The target is a DUF4249 family protein from Flavobacteriaceae, possibly a single domain of it: MLKKITAMKRVLLILLAPLLMATQCEDDFVDSGFETTYLIQNDTNDDLFLLENGQFTTIVARTLVPIASDLNPDTEPIRPSQTVALTHIKLYRSQGGDFILVYQQDPINDESWDFEEPESNRFEYTLTITDTVIDGG

The starting binder is a nanobody, numbered sequentially along its chain: QVQLAETGGGLVQPGGARTLSCAASESDNSIVLMGWYRQAPGKPRELVAEILGSGDTDYGDSLKGRFTISRDNAANTVNLQMNNLAPEDTALYYCNAAVPENGDFYQYWGQGTQVTVSS

Modelled complex:
Amino acid sequence: MLKKITAMKRVLLILLAPLLMATQCEDDFVDSGFETTYLIQNDTNDDLFLLENGQFTTIVARTLVPIASDLNPDTEPIRPSQTVALTHIKLYRSQGGDFILVYQQDPINDESWDFEEPESNRFEYTLTITDTVIDGG
Amino acid sequence: QVQLAETGGGLVQPGGARTLSCAASESDNSIVLMGWYRQAPGKPRELVAEILGSGDTDYGDSLKGRFTISRDNAANTVNLQMNNLAPEDTALYYCNAAVPENGDFYQYWGQGTQVTVSS
């Protein structure tokens, strides 16, 4: 009797582990589209340059550019202030060979970002930069 | 082409201080960004500090306060003052420079200077 109970426990654990892994993978990885994407819409006439960790990303005038993404194990969006993919926003303009800081968010301000869910569990936060926003542009 | 020459590495006791220096050769375009990265054995290269020609700075996580970057634009040099060094600061330290050219940014790297904090 005791040996049968032990064998039943082992069989149950083995069956549950593959089922749990299969369910977890299907629900969390394949179908969810857990990705939150962070974008900058450049609504100015100037090219802008995002600096992060020694890399510049060019955001051409009048274009929308994805700047980062994050994966969420849950089906909720990750707000710009909560993602590890962003620490701050620093945008520069090139003027006479110099790079001049024209916009900064440090800390990130979630209220500046427009949220959309274009597909189920695919989330987008867009920061729109206008001439008014870059102050004296 | 920009060439970078690092100096100031060596052996340091825990709690010690060190200044790294990097000189960049002349460039046709302004050097927009100069900085320092480090790589310890078995770890990825990571940002230590960087500074723009305007004087704007960024530091790697938890390094601000112990490490201070400064730049002399006329001399095309960058310095890294490192204080209160610990064994985890042991790494190969690389100078880095970014030069804008034709809508892109070109990054240049030095050969690196070793800093070893003995236990």
């Amino acid at each position: 009797m005791l040996k049968k109970i032990t064998a039943m426990k082992r069989v149950l654990l083995i069956l549950l582990a593959p089922l749990l892994m299969a369910t977890q993978c299907e629900d969390d990885f394949v179908d969810s589209g857990f990705e939150t994407t962070y974008l900058i819409q450049n609504d100015t006439n100037d090219d802008l340059f995002l600096l992060e960790n020694g890399q510049f990303t060019t955001i051409v005038a009048r274009t929308l550019v994805p700047i980062a993404s994050d994966l969420n194990p849950d089906t909720e969006p990750i707000r710009p202030s909560q993602t590890v993919a962003l620490t701050h926003i620093k945008l520069y303009r090139s003027q006479g060979g110099d790079f001049i800081l024209v916009y900064q968010q440090d800390p990130i301000n979630d209220e500046s970002w427009d949220f959309e869910e274009p597909e189920s569990n695919r989330f987008e936060y867009t920061l729109t930069i206008t001439d008014t926003v870059i102050d004296g542009g | 082409q920009v060439q970078l020459a690092e100096t100031g590495g060596g052996l340091v006791q825990p709690g010690g201080a060190r200044t790294l220096s990097c000189a960049a050769s002349e460039s046709d375009n302004s050097i927009v960004l100069m900085g320092w990265y480090r790589q310890a054995p078995g770890k990825p290269r990571e940002l230590v500090a960087e500074i723009l020609g305007s004087g704007d700075t960024d530091y790697g996580d938890s390094l601000k306060g112990r490490f201070t970057i400064s730049r002399d634009n006329a001399a095309n040099t960058v310095n890294l003052q490192m204080n209160n060094l610990a064994p985890e600061d042991t790494a190969l330290y690389y100078c880095n420079a970014a030069v804008p050219e034709n809508g892109d940014f070109y990054q240049y790297w030095g050969q690196g200077t070793q800093v070893t904090v003995s236990s």

All structures described here, and all gains, losses and ties, are computational estimates rather than measurements.

## Variant 1: CDR2 and CDR3 together

Leu52Met, Asp56Ala, Gly103Tyr and Phe105Gln together are predicted to leave the nanobody a much weaker binder. In the parent sequence, Leu52 rests against the target's Tyr92, while Asp56 hydrogen-bonds to that tyrosine and forms a salt bridge with target Lys90. In CDR3, the binder's Gly103 has no consistent partner, but Phe105 lies on an aromatic patch formed by the target's Phe49, Phe56 and Phe99.

The variant has no reliable bound pose. Alanine cannot form the salt bridge, and polar glutamine seems a poor match for phenyl rings, but the blame cannot be assigned to any one mutation.

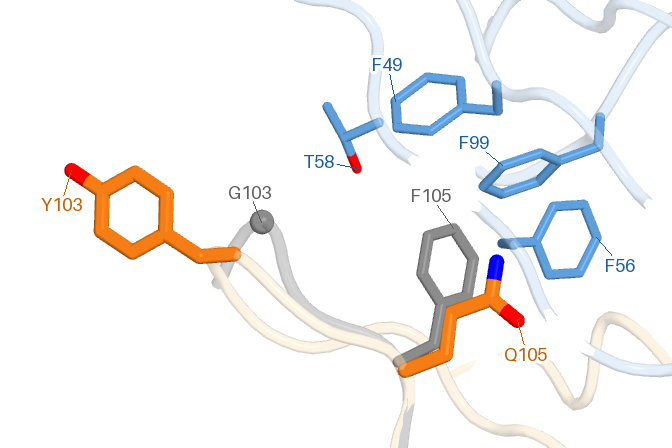
Phe105Gln and Gly103Tyr are laid onto the parent's pose near target Phe49, Phe56, Thr58 and Phe99, with old side chains gray, new ones orange and target residues blue. Throughout, dashed lines are the polar contacts of just the one model drawn; the discussion ignores those that don't recur across predictions.

## Variant 2: Position 33

For the Leu33Phe variant, the predicted affinity declines sharply. The binder's Leu33, in CDR1, nestles against the target's Leu51, Gly54 and Phe56, and with phenylalanine there the complex cannot be modelled with confidence. Both side chains are hydrophobic, so the likely difficulty is shape: a broad, rigid ring may not fit where leucine does.

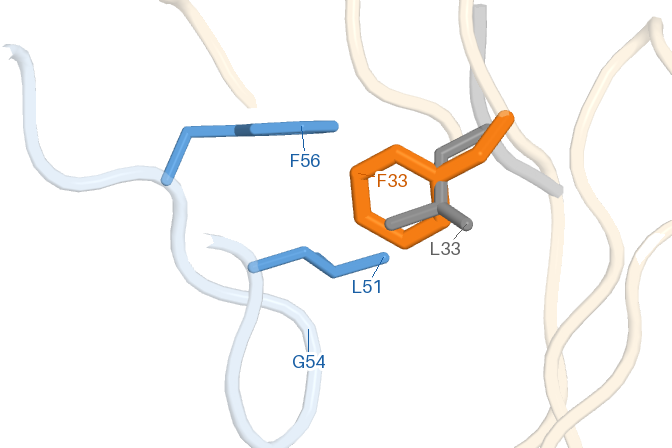
Leu33Phe is overlaid on the parent's pose beside target Leu51, Gly54 and Phe56.

## Variant 3: Position 58

The computed outcome of Asp58Leu is a loss in target engagement. The binder's Asp58, in CDR2, only grazes the target's His88 and Lys90, yet the leucine variant finds no dependable pose. Such light contact does not fully explain the result, though a negative charge near a lysine may help even without a steady salt bridge.

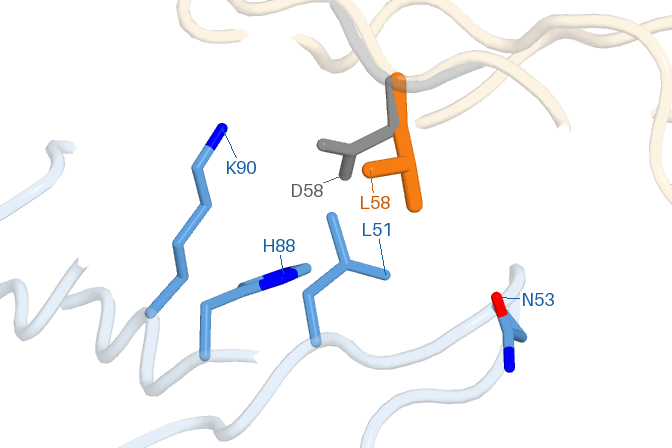
Asp58Leu is placed on the parent's pose near target Leu51, Asn53, His88 and Lys90.

## Variant 4: Position 105

Phe105Leu likely makes the nanobody a far looser binder than the parent sequence. The original ring touches the target's Phe49, Phe56 and Phe99, whereas the leucine variant has no convincing placement. Leucine keeps the hydrophobic character but gives up the broad aromatic face, which this parent seems to need for covering the patch.

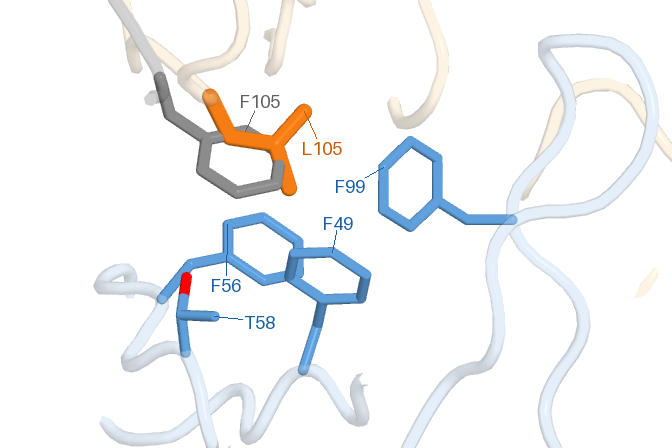
Phe105Leu is shown with target Phe49, Phe56, Thr58 and Phe99.

## Variant 5: Positions 52 and 56

Leu52Phe with Asp56Glu is expected to leave the nanobody a much weaker binder. These CDR2 positions supply the packing against target Tyr92 and the polar links to target Lys90 and Tyr92, and no trustworthy pose remains once both change. Glutamate keeps the charge but reaches farther, and phenylalanine adds bulk nearby. Either could be responsible, as could the combination.

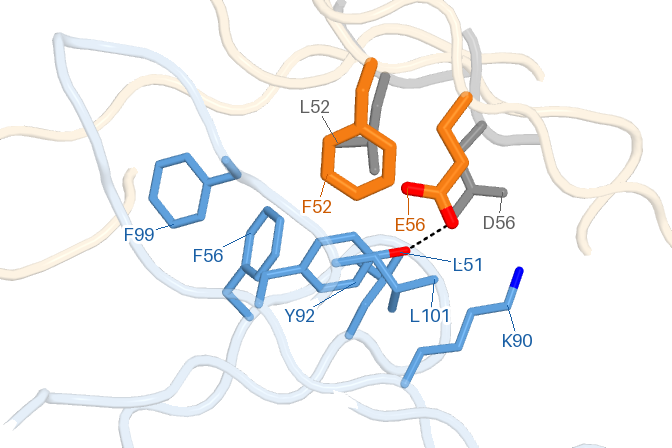
Leu52Phe and Asp56Glu appear with target Leu51, Phe56, Lys90, Tyr92, Phe99 and Leu101.

## Variant 6: Positions 53 and 98

For the Gly53Arg and Ala98Asn variant, the modelled affinity improves. Neither original residue has a steady partner on the target. Now Arg53, in CDR2, forms a salt bridge with the target's Asp98. The binder's Asn98, in CDR3, hydrogen-bonds to the backbone of target Gly54 and leans on target Phe56.

Arginine offers a long reach and a complementary charge, while asparagine's short amide suits an exposed backbone. Both are plausible contributors, though their shares are unknown. This variant becomes the parent sequence.

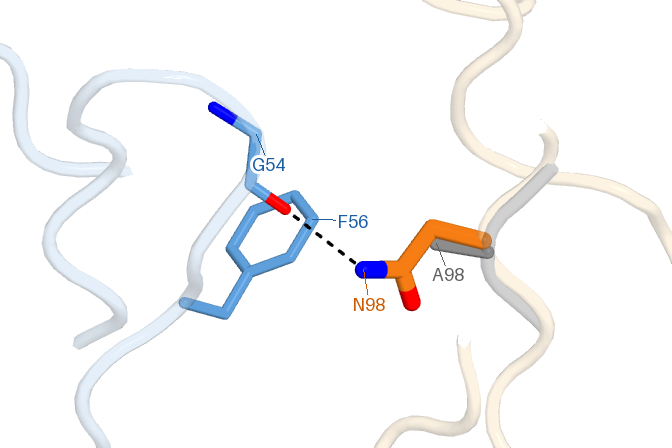
The binder's Ala98Asn is shown beside target Gly54 and Phe56.

## Variant 7: Positions 53, 56, 105 and 107

The predicted outcome of Arg53Tyr, Asp56Tyr, Phe105Met and Gln107Thr is a loss in engagement. The binder's Tyr53 gives up the salt bridge to target Asp98, and its Tyr56 merely brushes target Leu101 instead of bonding to Lys90 and Tyr92. Met105 keeps the target's Phe56 and Phe99 but misses Phe49. Thr107 rests against target Gln55, without the hydrogen bonds that glutamine makes to that residue and to the Gly54 backbone.

The pose shifts, and the binder's Glu50 pairs with target Lys90. Framework residue Tyr37 trades its hydrogen bond to target Asn53 for packing against Asn53 and Gly54. These new contacts apparently do not repay the losses.

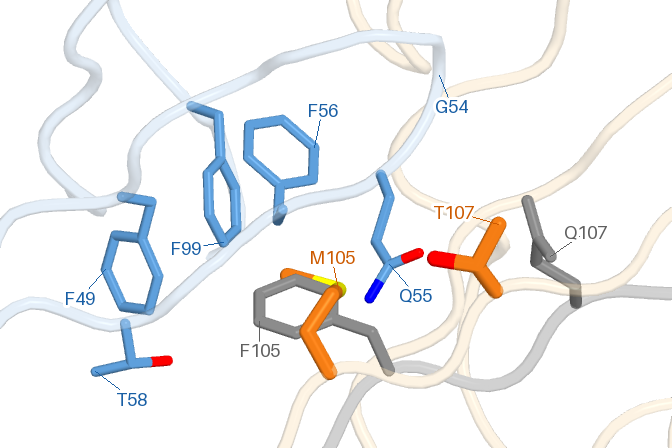
Phe105Met and Gln107Thr are drawn with target Phe49, Gly54, Gln55, Phe56, Thr58 and Phe99.

## Variant 8: Position 105

Phe105Pro likely makes the nanobody a far looser binder than its parent. Proline still touches the target's Phe49, Phe56 and Phe99, but the pose moves and the binder's Val32 comes against target Asp98. The contacts alone do not explain so large a drop. Perhaps the small ring covers too little of the patch in this parent, forcing the binder to settle differently.

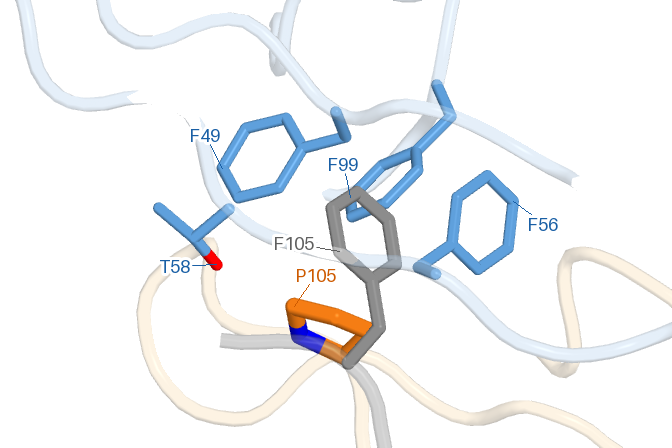
Phe105Pro is shown with target Phe49, Phe56, Thr58 and Phe99, with the parent binder laid onto the new pose.

## Variant 9: Positions 32 and 52

Val32Thr with Leu52Tyr is computed to leave the nanobody a much weaker binder. In the parent sequence, Val32 of CDR1 touches target Phe99 and Leu52 touches target Tyr92, but the variant cannot be placed reliably. Each mutation brings a hydroxyl into a hydrophobic contact, which is costly if it is buried without a partner. That may be the cause, although neither mutation is tested alone.

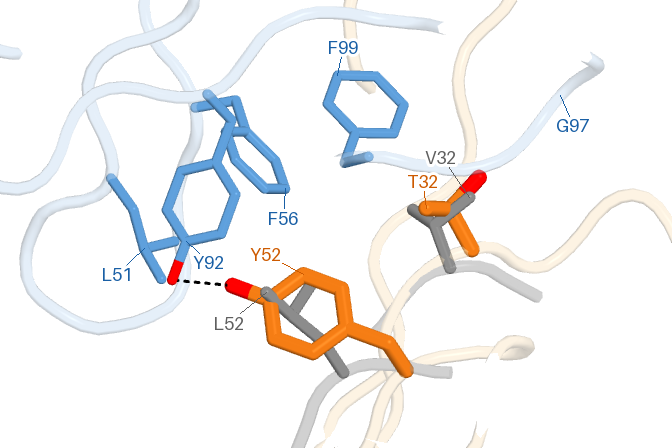
Leu52Tyr and Val32Thr appear among target Leu51, Phe56, Tyr92, Gly97 and Phe99.

## Variant 10: Position 52

For the Leu52Glu variant, the predicted affinity falls steeply. Leucine's contact with target Tyr92 gives way to a model with no settled pose. This single mutation suggests that the site needs a nonpolar side chain, since a carboxylate would have to shed water to sit against the target's aromatic surface.

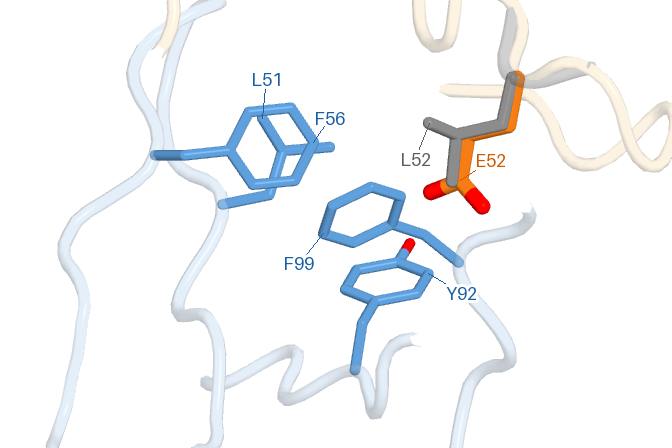
Leu52Glu is superimposed on the parent's pose near target Leu51, Phe56, Tyr92 and Phe99.

## Variant 11: Positions 33 and 54

The modelled outcome of Leu33Lys with Ser54Glu is a large loss in engagement. The binder's Leu33 normally sits against target Leu51, Gly54 and Phe56, and its Ser54, in CDR2, just skims target Phe99. No credible pose emerges for the variant. Both mutations put charge beside hydrophobic residues, and the lysine is the likelier culprit because it replaces a closely packed side chain, but the pair cannot be separated.

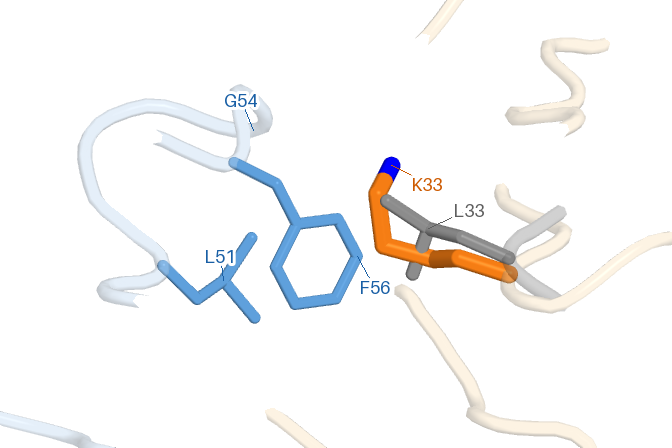
Leu33Lys is shown with target Leu51, Gly54 and Phe56.

## Variant 12: All three CDRs

Ser30Asp, Leu52Phe, Pro100Tyr and Phe105Val together likely make the nanobody a tighter binder than its parent. Phe52 keeps leucine's contact with target Tyr92 and extends to the target's Phe56 and Phe99. In CDR3, where Pro100 has no regular partner, Tyr100 lies against target Phe49, Ser94 and Phe99. Val105 retains the target's Phe49, Phe56 and Phe99, while Asp30, at a previously idle CDR1 position, only brushes target Gly97.

Elsewhere, the binder's Asp58 takes over the salt bridge to target Lys90 from Asp56, and Arg53 adds a hydrogen bond to the backbone of target Gly96. The binder's Tyr37 now packs against target Asn53 instead of hydrogen-bonding to it, and Leu33 loses touch with target Gly54.

One reading is that the new rings at 52 and 100 share the aromatic patch, so position 105 can be small. No single mutation can claim the gain, but Phe52, also present in variant 5, is evidently acceptable in this company. This variant is the new parent sequence.

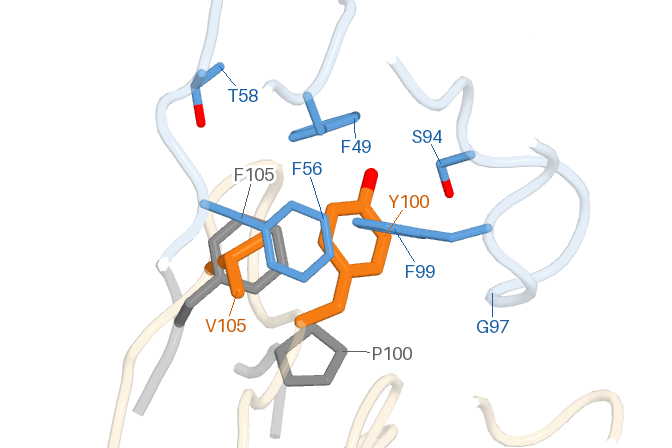
Phe105Val and Pro100Tyr are drawn with target Phe49, Phe56, Thr58, Ser94, Gly97 and Phe99.

## Variant 13: Position 105

Val105Pro is predicted to leave the nanobody an equally good binder. Like valine, proline touches the target's Phe49, Phe56 and Phe99, and the binder's Tyr100 gains a hydrogen bond to target Ser94. The contrast with variant 8 suggests that proline is tolerated once other residues help cover the patch. With no clear gain, Val105 stays.

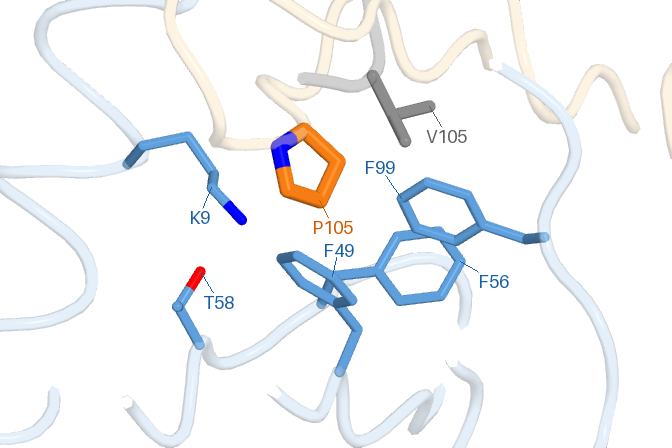
Val105Pro is shown with target Lys9, Phe49, Phe56, Thr58 and Phe99.

## Variant 14: Position 105

For the Val105Ile variant, the computed affinity declines. Isoleucine reaches the same target phenylalanines, but the binder's Tyr100 loses contact with target Ser94 and Arg53 loses its hydrogen bond to target Gly96. In this more crowded interface, the extra carbon may nudge neighboring side chains out of place.

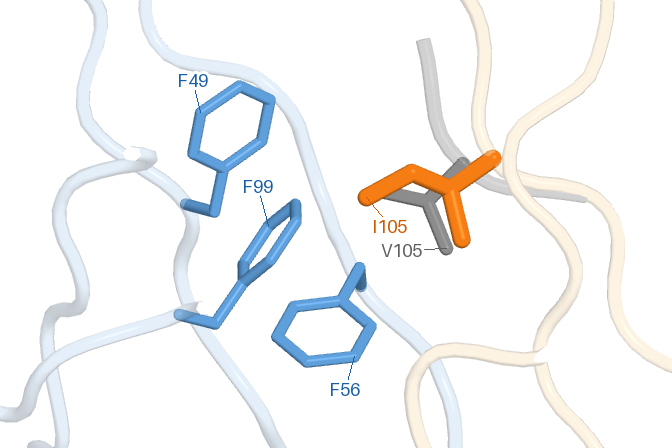
Val105Ile appears beside target Phe49, Phe56 and Phe99.

## Variant 15: CDR1 and CDR3 together

The expected outcome of Val32Pro, Leu33Ile, Tyr100Thr and Gly103Gln is a large loss in engagement. Pro32 still touches target Phe99, but Ile33 keeps only target Phe56 and lets go of Leu51. Thr100 exchanges tyrosine's broad packing for a hydrogen bond to the backbone of target Gly97. Gln103 finds no steady partner, whereas glycine lightly touches target Phe49 and Thr58.

The pose shifts, and although the backbone of the binder's Thr57 bonds to target Lys90, its Tyr37 loses contacts with target Asn53 and Gly54, and its Arg53 with target Gly96. Reduced hydrophobic coverage is a reasonable explanation, without singling out one mutation.

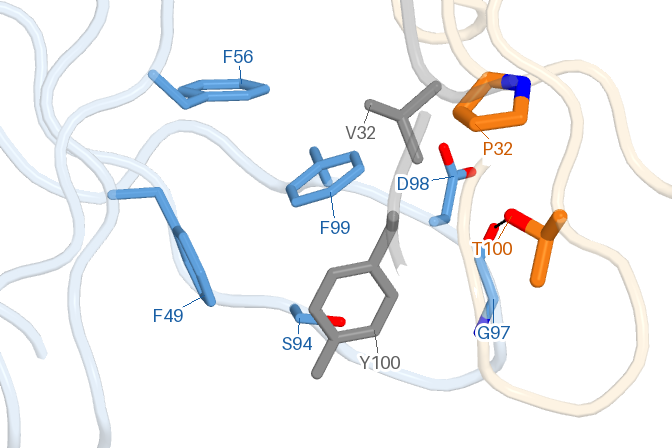
Val32Pro and Tyr100Thr are shown with target Phe49, Phe56, Ser94, Gly97, Asp98 and Phe99.

## Variant 16: Position 32

Val32Ile likely makes the binder neither tighter nor looser than its parent. Isoleucine adds target Phe56 to the existing contact with Phe99, while the binder's Arg53 loses its hydrogen bond to target Gly96. The two effects may cancel, and Val32 is kept.

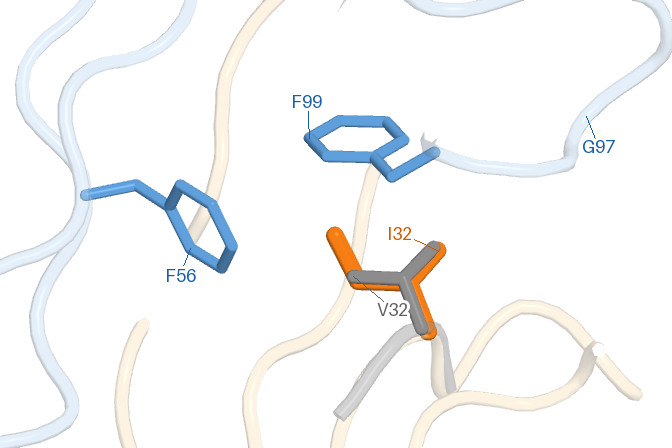
Val32Ile is drawn next to target Phe56, Gly97 and Phe99.

## Variant 17: Position 107

Gln107Asn is predicted to leave the nanobody a stronger binder. Both amides hydrogen-bond to the backbone of target Gly54 and rest against target Gln55, so the visible differences lie elsewhere. The binder's Asn96 now touches Gly54 and bonds to its backbone, while the binder's Asp104 loses a hydrogen bond to target Thr58. The shorter side chain may let this target loop settle closer to CDR3. Asn107 joins the parent sequence.

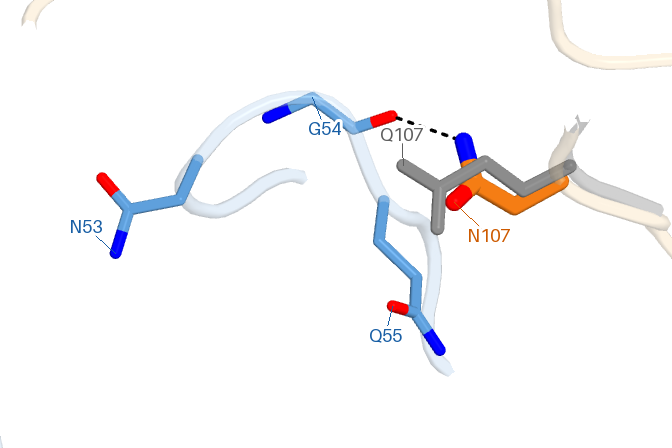
Gln107Asn is shown with target Asn53, Gly54 and Gln55.

## Variant 18: Position 105

For the Val105Pro variant of this new parent, the predicted affinity holds steady. Proline keeps the target's Phe49 and Phe56 but no longer reaches Phe99. That contact may be dispensable because other binder residues also cover Phe99 in this parent. Val105 is retained.

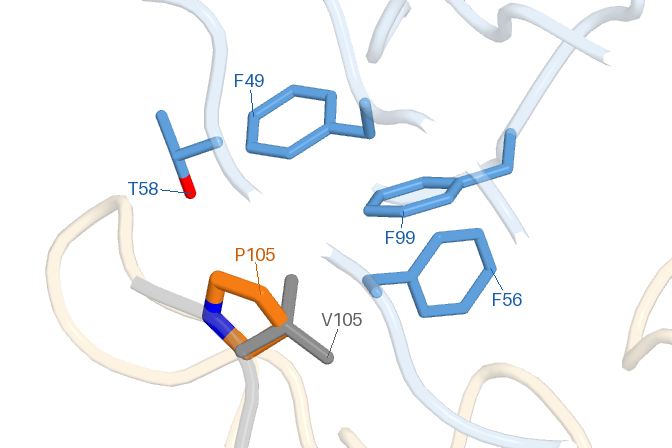
Val105Pro appears with target Phe49, Phe56, Thr58 and Phe99.

## What the predictions favor

The best design overall is variant 17: QVQLAETGGGLVQPGGARTLSCAASESDNDIVLMGWYRQAPGKPRELVAEIFRSGDTDYGDSLKGRFTISRDNAANTVNLQMNNLAPEDTALYYCNANVYENGDVYNYWGQGTQVTVSS

It carries Ser30Asp, Leu52Phe, Gly53Arg, Ala98Asn, Pro100Tyr, Phe105Val and Gln107Asn. Its interface is modelled with confidence, and it is predicted to bind far better than the starting nanobody.

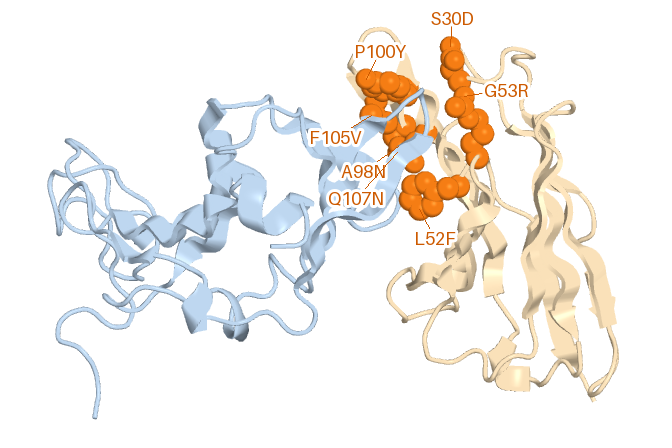
The whole final complex is shown with the target pale blue, the binder pale orange and side chains that differ from the start as orange spheres.

The predictions favor broad hydrophobic coverage of the target's Phe49, Leu51, Phe56, Tyr92 and Phe99. The binder provides it with aromatic rings at 52 and 100, leucine at 33, and valine or isoleucine at 32. Position 105 depends on its neighbors: phenylalanine fares best before those rings arrive, and compact valine or proline suits it afterwards.

Around this core, the models favor polar partners. The binder's Asn96, Asn98, Asn107 and Tyr37 hydrogen-bond to the backbone of target Gly54. Its Arg53 pairs with target Asp98 and the backbone of Gly96 and Gly97, and its Asp58 pairs with target Lys90.

The predictions argue against charge at binder position 52, a ring at 33, removing the acid at 58, and even slightly more bulk than valine at 105 once the neighboring rings are in place. Less certainly, since the evidence comes from combined mutations, they also discourage charge at 33 and giving up Arg53 or Tyr100.